The binder covered a surface of the Anaerofustis preprotein translocase subunit SecB made of an exposed β-strand, the loop that follows it and one face of a neighboring helix.

Target sequence: MHNFVDYFEEDEVCDLTSVSFVSPEFRENLDFGVTDEIEILEANNKELIIDFTRTLVYENDDDVEPFLQVSATANFSVKDDFNDTIVLMSKTSDLENKILENEEFFLSSTISGVSLLISQVLSSFGKVPVITPPVFMSEDDEE

Starting minibinder, 65 residues: PEFEFNDEGEQTLEVDVDRDEVNKVVLEVIAQFFEFSKKVGKPLELTVLFRIKGELIQPFKIIIN

Computed backbone of the complex, before any changes:
């Protein structure tokens, strides 16, 4: 019938929610990785609120040590014509997959904003400004 | 801003700001809070409440562990 994104207005509101210095000392010569997570904070016939968290981790041989976490929320309005409960209620268990399948619509602005803040934070502490990827980074094993 | 954390290491700070200045203010508060936290040497949590056109918006938290 309708694509999932068609149920939502294009009126995204993105708000930064937290910065956590999990390890306040940044080592100059460490490689680090990025892991991303989303959490659905609200999903009803009026709005969808997604929490996005990007975590920077030091990558030792066998270990992963988080040192910086930045979170933001993205809020989307459900279109008035689609206040029908079938839009969100029947799909609650599959919402994360539908969001990730439509990453450009739901997360692109939020990820870019978080990536910018991370770069600015790292630069402020005398590190080379690292631009983390403007796309969702799933946890995948190295192959 | 003046930092006055309670015994649990928590403080809430209210800031009046224009929407186009929020990111600049966030970076300024982060930098000042981080430098202050070095002098304290214990975990701190700062909650920032931005007021835009008289309305408070979602809190922004800065955490040192």
């Amino acid at each position: 019938m309708h694509n999932f994104v068609d149920y939502f207005e294009e009126d995204e509101v993105c708000d930064l929610t937290s910065v956590s210095f999990v390890s306040p000392e940044f080592r100059e010569n460490l490689d680090f990785g990025v892991t991303d997570e989303i959490e659905i904070l609200e999903a009803n016939n009026k709005e969808l609120i997604i929490d996005f968290t990007r975590t920077l981790v030091y990558e030792n041989d066998d270990d992963v040590e988080p040192f910086l976490q930045v979170s933001a929320t993205a809020n989307f309005s459900v279109k008035d014509d689609f206040n029908d409960t079938i839009v969100l209620m029947s799909k609650t268990s599959d919402l994360e997959n539908k969001i990730l399948e439509n990453e450009e619509f739901f997360l692109s602005s939020t990820i870019s904003g978080v990536s910018l803040l991370i770069s600015q934070v790292l630069s402020s502490f005398g590190k080379v400004p690292v631009i983390t990827p403007p796309v969702f980074m799933s946890e995948d094993d190295e192959e | 801003p003046e930092f006055e954390f309670n015994d649990e290491g928590e403080q809430t700070l209210e800031v009046d700001v224009d929407r186009d200045e929020v990111n600049k203010v966030v970076l300024e508060v982060i930098a000042q809070f981080f430098e202050f936290s070095k002098k304290v040497g214990k975990p701190l949590e700062l909650t920032v409440l931005f007021r835009i056109k008289g309305e408070l918006i979602q809190p922004f938290k800065i955490i040192i562990n």

All the structures and outcomes here were predicted by a model, and none was tested in an experiment.

In the starting design, the binder's third strand paired with the target's strand, with K61 and I63 hydrogen bonding through their backbones to target T17, V19 and F21, and the terminal N65 extending the pairing. Binder F60 lay along target L16 to V19. From the binder's helix, L27 met target L117 and Q120, I30 met target F21, and F34 sat among target F21, P24 and F125. Each mutant was built on, and compared with, the best design so far, called the reference.

The L27K/F60K/I63R mutant was predicted to bring neither gain nor loss, and the reference stayed. The binder did, however, adopt a different pose. K60 left the target strand to form salt bridges with target E37 and D51, R63 lost the backbone pairing and only grazed target P66, and K27 kept target Q120 but not L117. The new positive charges may have suited an acidic patch well enough to offset what was given up.

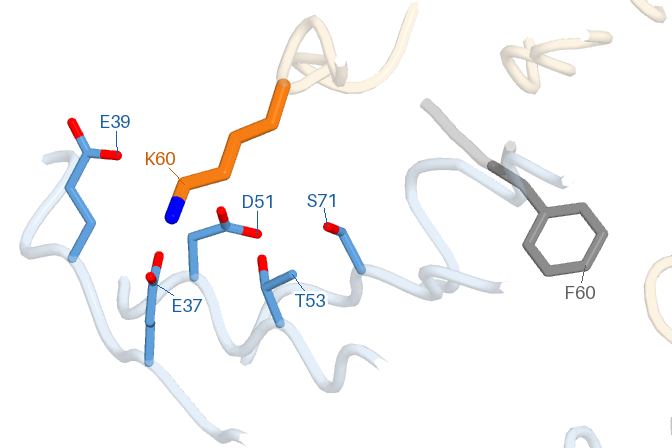
F60K near target E37 and D51, with the old binder laid onto the new pose, the old side chain in gray, the new one in orange and target residues in blue. Only one of the repeated predictions is pictured each time, with dashes for its possible hydrogen bonds; the description keeps to bonds found in a majority of the models.

With L27N/F34I applied, predicted binding was reduced, and the model could not place the binder reliably. Both substitutions altered the helix's nonpolar face: asparagine put a polar group where leucine had met target L117, and isoleucine removed the ring that had lain among target F21, P24 and F125. Either could have been responsible.

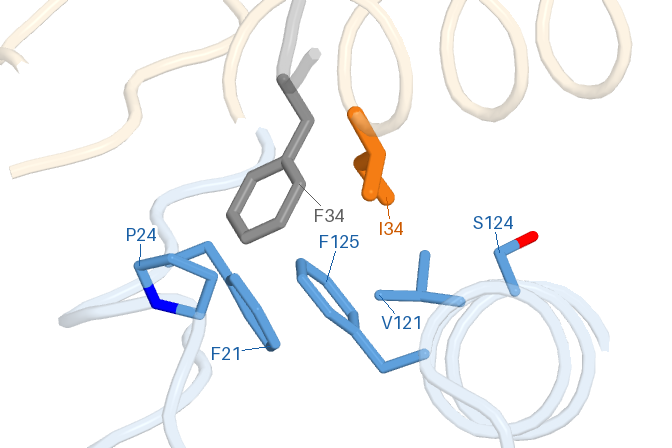
F34I with target F21, P24, V121, S124 and F125.

Carrying F34S/I62V, the binder was expected to bind worse than the reference, again without a trustworthy pose. I62, on the binder's strand, had only brushed target V19 and F21, and valine is a modest trim. Exchanging a buried phenylalanine for a small, polar serine seemed the likelier cause.

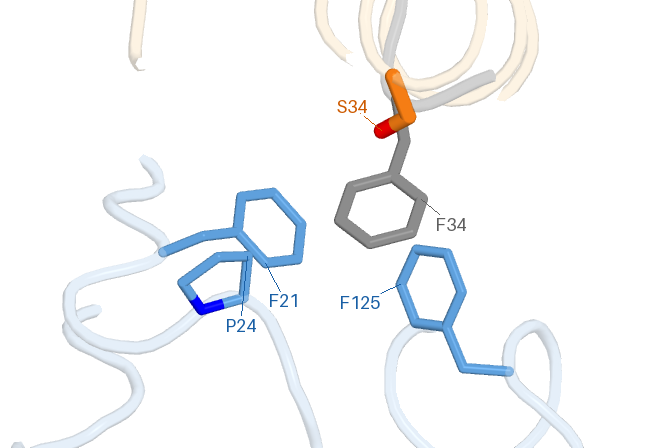
F34S with target F21, P24 and F125, the mutant laid onto the earlier design's pose.

For L27T/K61L/I64Y, the prediction was little change from the reference, which was retained. The pose shifted, leaving T27 in faint contact with target Q120 and S124. L61 lost the strand pairing and Y64 lost target F21, and neither found a stable partner. These contacts did not explain why the result held level.

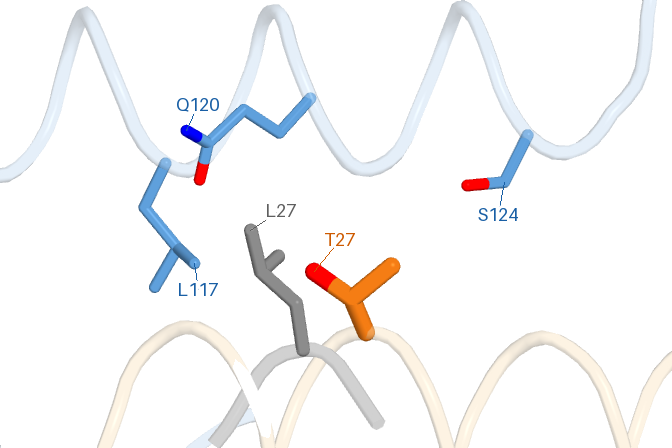
L27T with target L117, Q120 and S124.

The L27Y/K61R/I64A mutant was predicted to bind worse and was dropped. No dependable pose emerged. Arginine preserved the charge at position 61, but tyrosine added bulk facing target L117 and Q120, and alanine removed most of the side chain that had covered target F21. Crowding in one place or a gap in the other was plausible.

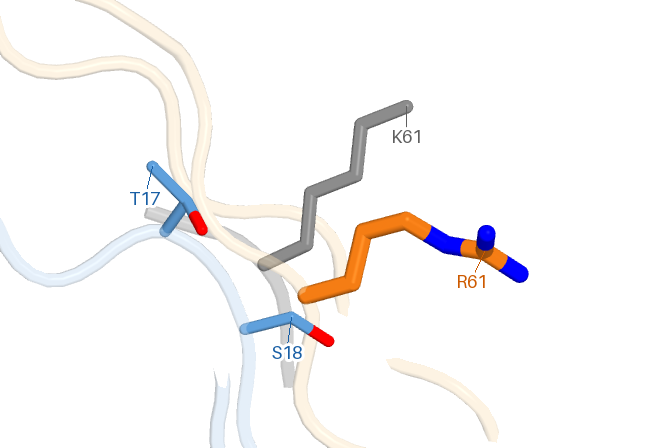
K61R with target T17 and S18.

With F34Q/P59Q/N65F applied, computed binding fell sharply, and the binder's position became uncertain. Glutamine put a polar amide into the nonpolar site around target F21 and F125, while phenylalanine could not make the side-chain hydrogen bond that N65 had offered target S20. P59 had made only light contact with target L16 and T17. The three effects could not be separated.

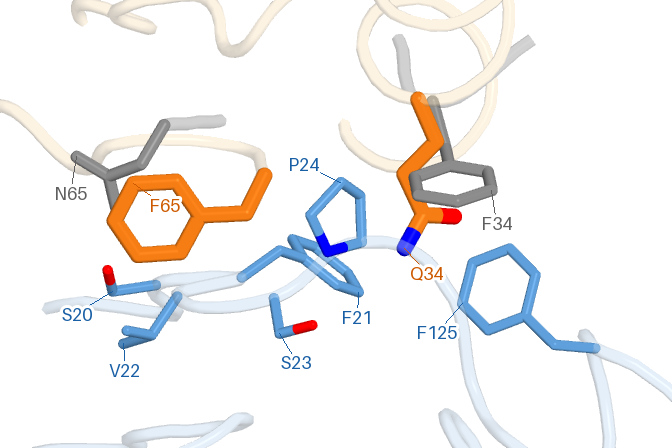
N65F and F34Q with target S20, F21, V22, P24 and F125, the mutant laid onto the earlier design's pose.

Carrying K38M/I63T, the binder was predicted to bind better, and this mutant became the reference. T63 kept the backbone pairing with target V19 and F21 and added a hydrogen bond to target S20, while binder N65 switched from S20 to the backbone of target V22. Threonine is β-branched like isoleucine, so it suits a strand while supplying a hydroxyl. On the helix, M38 just reached target P24, where lysine had made no lasting contact, and binder I64 also settled against that proline. Either substitution may have helped.

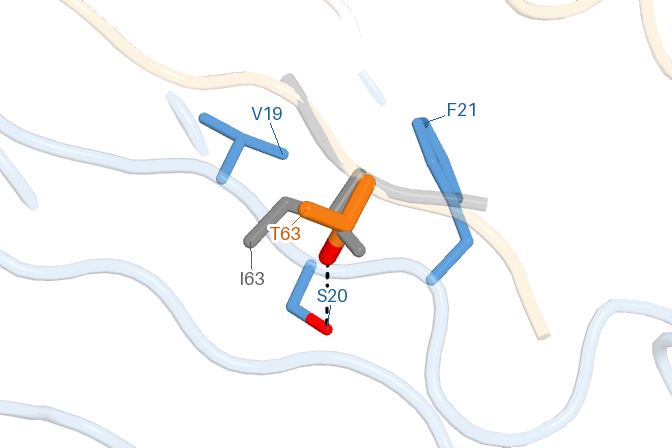
I63T with target V19, S20 and F21.

For L27V/T63V, the model showed essentially no change, so the reference stood. V63 kept the backbone pairing but could only rest against target S20. V27 held target Q120 and lost L117, which binder V26 picked up. Binder Q58 gained target D15, while I64 lost target P24 and N65 its bond to target V22. Unless these shifts masked a cost, neither the hydroxyl at 63 nor the full leucine at 27 was essential.

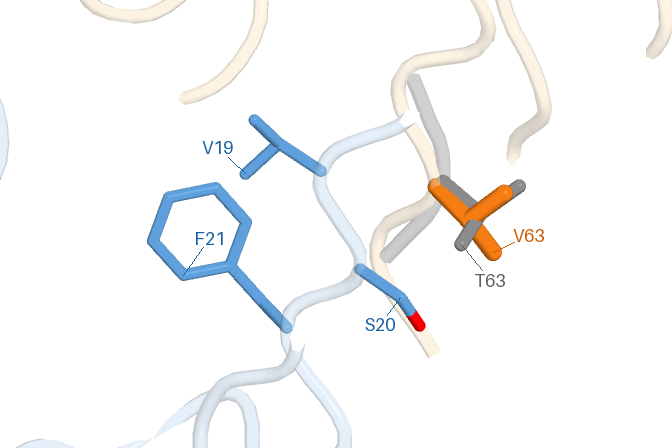
T63V with target V19, S20 and F21.

The N23R/N65Q mutant was predicted to bind far better and was kept as the new reference. N23, on the binder's helix, had made no consistent contact, whereas the longer arginine lay against target L116 and hydrogen bonded to target Q120. Q65 preserved the backbone bond to target F21 and leaned on target V22 instead of bonding to its backbone. Binder F34 and M38 closed on target P24, and T63 traded its bond to target S20 for simple packing. Arginine's reach was an appealing explanation, although neither substitution was tried alone.

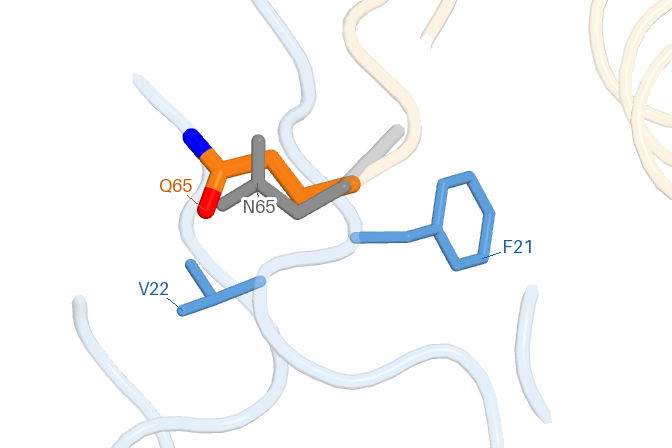
N65Q with target F21 and V22.

With P59R/F60L applied, binding was expected to weaken, and the reference was unchanged. R59 stayed at the margin, near target L16 and T17. L60 still covered target L16 to S18 but no longer reached V19, suggesting that the larger ring spanned this strand better. Binder L27 lost target L117 and T63 lost target S20; new contacts from binder F33, F34 and I62 around target F21 and F26 apparently did not compensate.

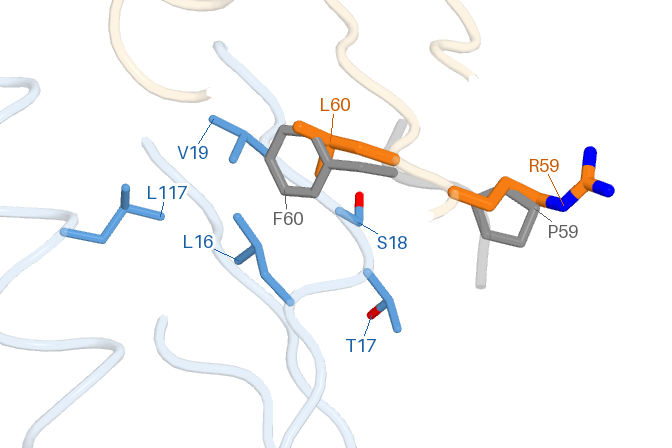
F60L and P59R with target L16, T17, S18, V19 and L117.

Carrying Q58T/I64W, the binder fared far worse than the reference in the prediction. Q58, on the binder's strand, had touched target T17 and hydrogen bonded to target T73, but the shorter threonine only met target D15. W64 still contacted target F21 and P24, yet binder M38 lost P24, perhaps displaced by the bulky indole. Both ends of the strand had changed, so the cause remained open.

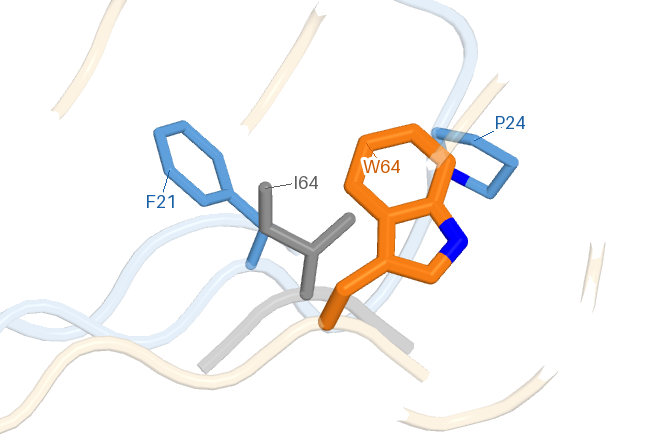
I64W with target F21 and P24.

For I30T/F34E/T63V, the forecast was a large step back. I30 had been nestled among target V19, F21 and V121, and threonine kept only F21. E34 remained beside target F21 and F125 but lost P24, as did binder M38 and I64. V63 kept its contacts and had been tolerated earlier, so the likelier problem was bringing a hydroxyl and a charge into a hydrophobic patch.

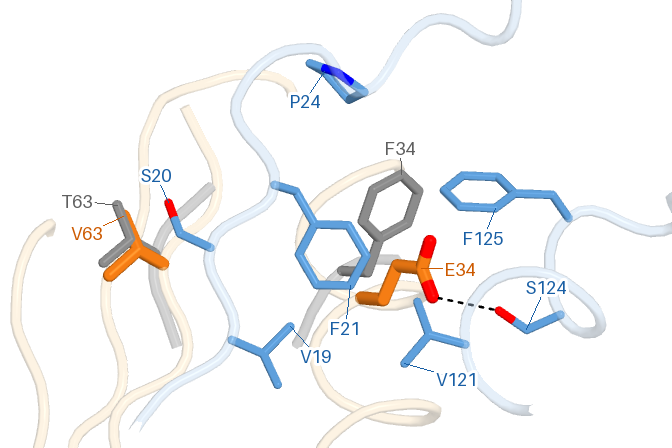
T63V and F34E with target V19, S20, F21, P24, V121 and F125.

The F34I/F60Y mutant was predicted to bind far worse and was discarded, with no reliable pose to inspect. Tyrosine added a hydroxyl to the ring lying along target L16 to V19. Isoleucine at 34 had now appeared in two unfavorable mutants, hinting that nonpolar character alone could not replace a broad ring beside target F21 and F125.

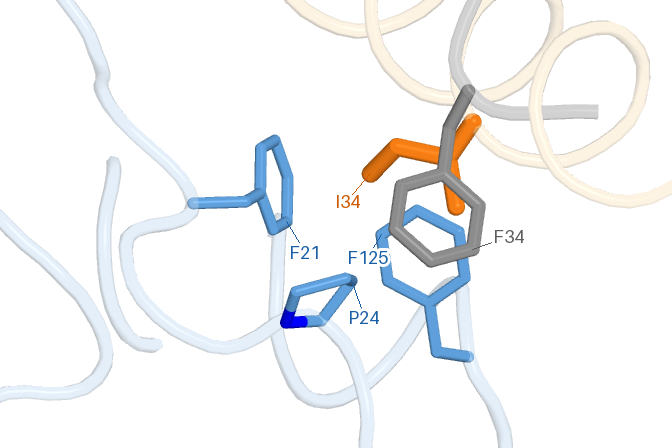
F34I with target F21, P24 and F125, the mutant laid onto the earlier design's pose.

With I30E/Q65M applied, modelled binding declined, and the reference held. M65 reproduced glutamine's contacts with target F21 and V22. E30 lost target V19 and sat among target F21, V121 and F125. A carboxylate there would shed water without finding a countercharge, which probably accounted for the decline.

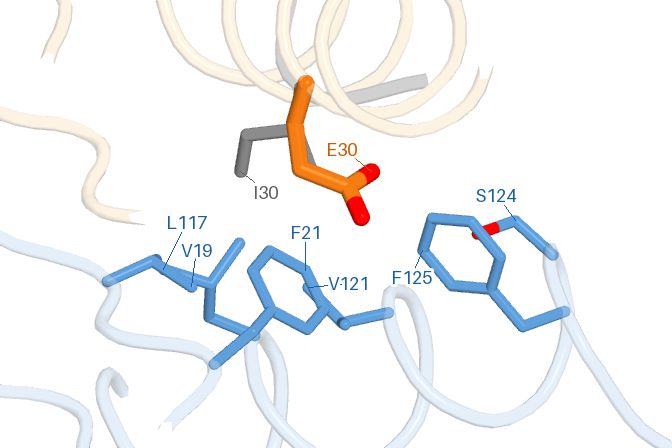
I30E with target V19, F21, V121 and F125.

Carrying I30V/A31L/E35R, the binder was predicted to outperform the reference and replaced it. V30 kept target V19 and F21 while giving up V121. One position along the helix, L31 reached target S124 and F125, which alanine had been too short to engage, plausibly enlarging the nonpolar contact. Binder R23 lost target L116. Position 35 made no steady contact before or after, although its charge reversal could have suited this acidic target from a distance.

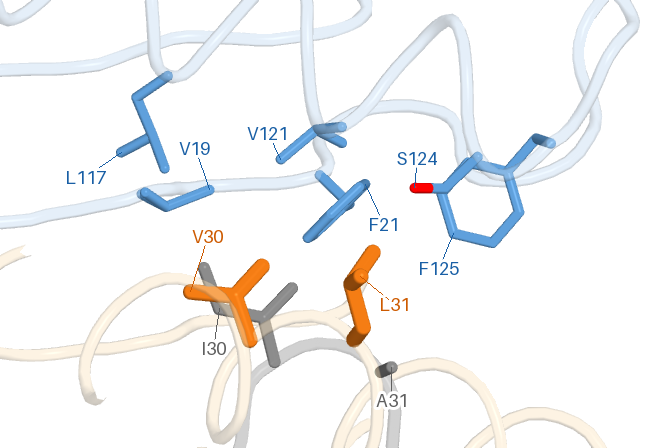
I30V and A31L with target V19, F21, V121, S124 and F125.

For R19K/P59R, the prediction was an improvement, and both substitutions were carried forward. Binder position 19 made no lasting contact with either side chain, and R59 merely skimmed target L16 and T17. The gains lay elsewhere: binder R23 bonded to the backbone of target C14 and lay against L16, and binder Q58 bonded to the backbone of that same leucine, though V30 lost target V19. Replacing proline may have let the strand adjust. Since P59R was compatible with a gain here, F60L became the stronger suspect in their earlier pairing.

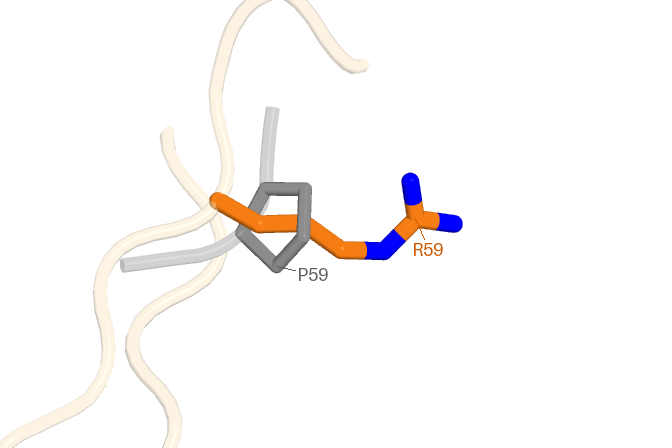
P59R, with no target residue close enough to be drawn.

The V26A/Q58L mutant was predicted to bind far worse and was set aside. L58 still touched target D15 but had no amide to bond to the backbone of target L16. A26 lost valine's light contact with target L16 and L117. Binder R23 also let go of target C14 and L16, and L27 of target L117. That end of the interface seemed to loosen, despite added contacts from binder V30, L31 and F33 with target V19, V121 and F21.

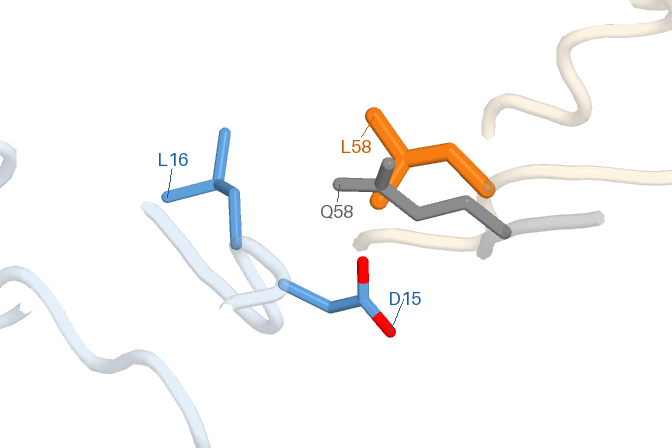
Q58L with target D15 and L16.

The best design overall was therefore the reference reached with R19K/P59R. It carried R19K/N23R/I30V/A31L/E35R/K38M/P59R/I63T/N65Q, had a confidently modelled interface and was predicted to bind far better than the start.

Final sequence: PEFEFNDEGEQTLEVDVDKDEVRKVVLEVVLQFFRFSMKVGKPLELTVLFRIKGELIQRFKITIQ

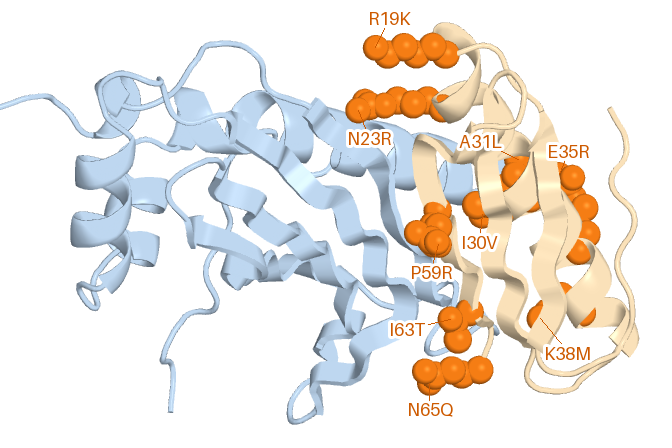
The whole final complex, with the target in pale blue, the binder in pale orange and side chains that differ from the start as orange spheres.

Taken together, the predictions favored a binder that paired with the target's exposed strand and covered the hydrophobic patch beside it. Binder positions 61, 63 and 65 supplied backbone bonds to target T17, V19 and F21, with threonine or valine acceptable at 63 and glutamine preferred in the best design at 65. Phenylalanine at 60 spanned target L16 to V19. Around target F21, P24 and F125, the favored set was phenylalanine at 34, valine or isoleucine at 30, leucine at 31, methionine at 38 and isoleucine at 64, with an aliphatic residue at 27 facing target L117 and Q120. At the other end, the long polar side chains of binder R23 and Q58 reached the target backbone at C14 and L16.

Because the substitutions always came in groups, the cautions rested on recurring patterns. The predictions argued against replacing binder F34, F60 or Q58, putting polar or acidic side chains at 30, or making position 64 much larger or smaller. They also counseled care with multiple changes to the pairing strand, which could yield a similar predicted result from a different pose.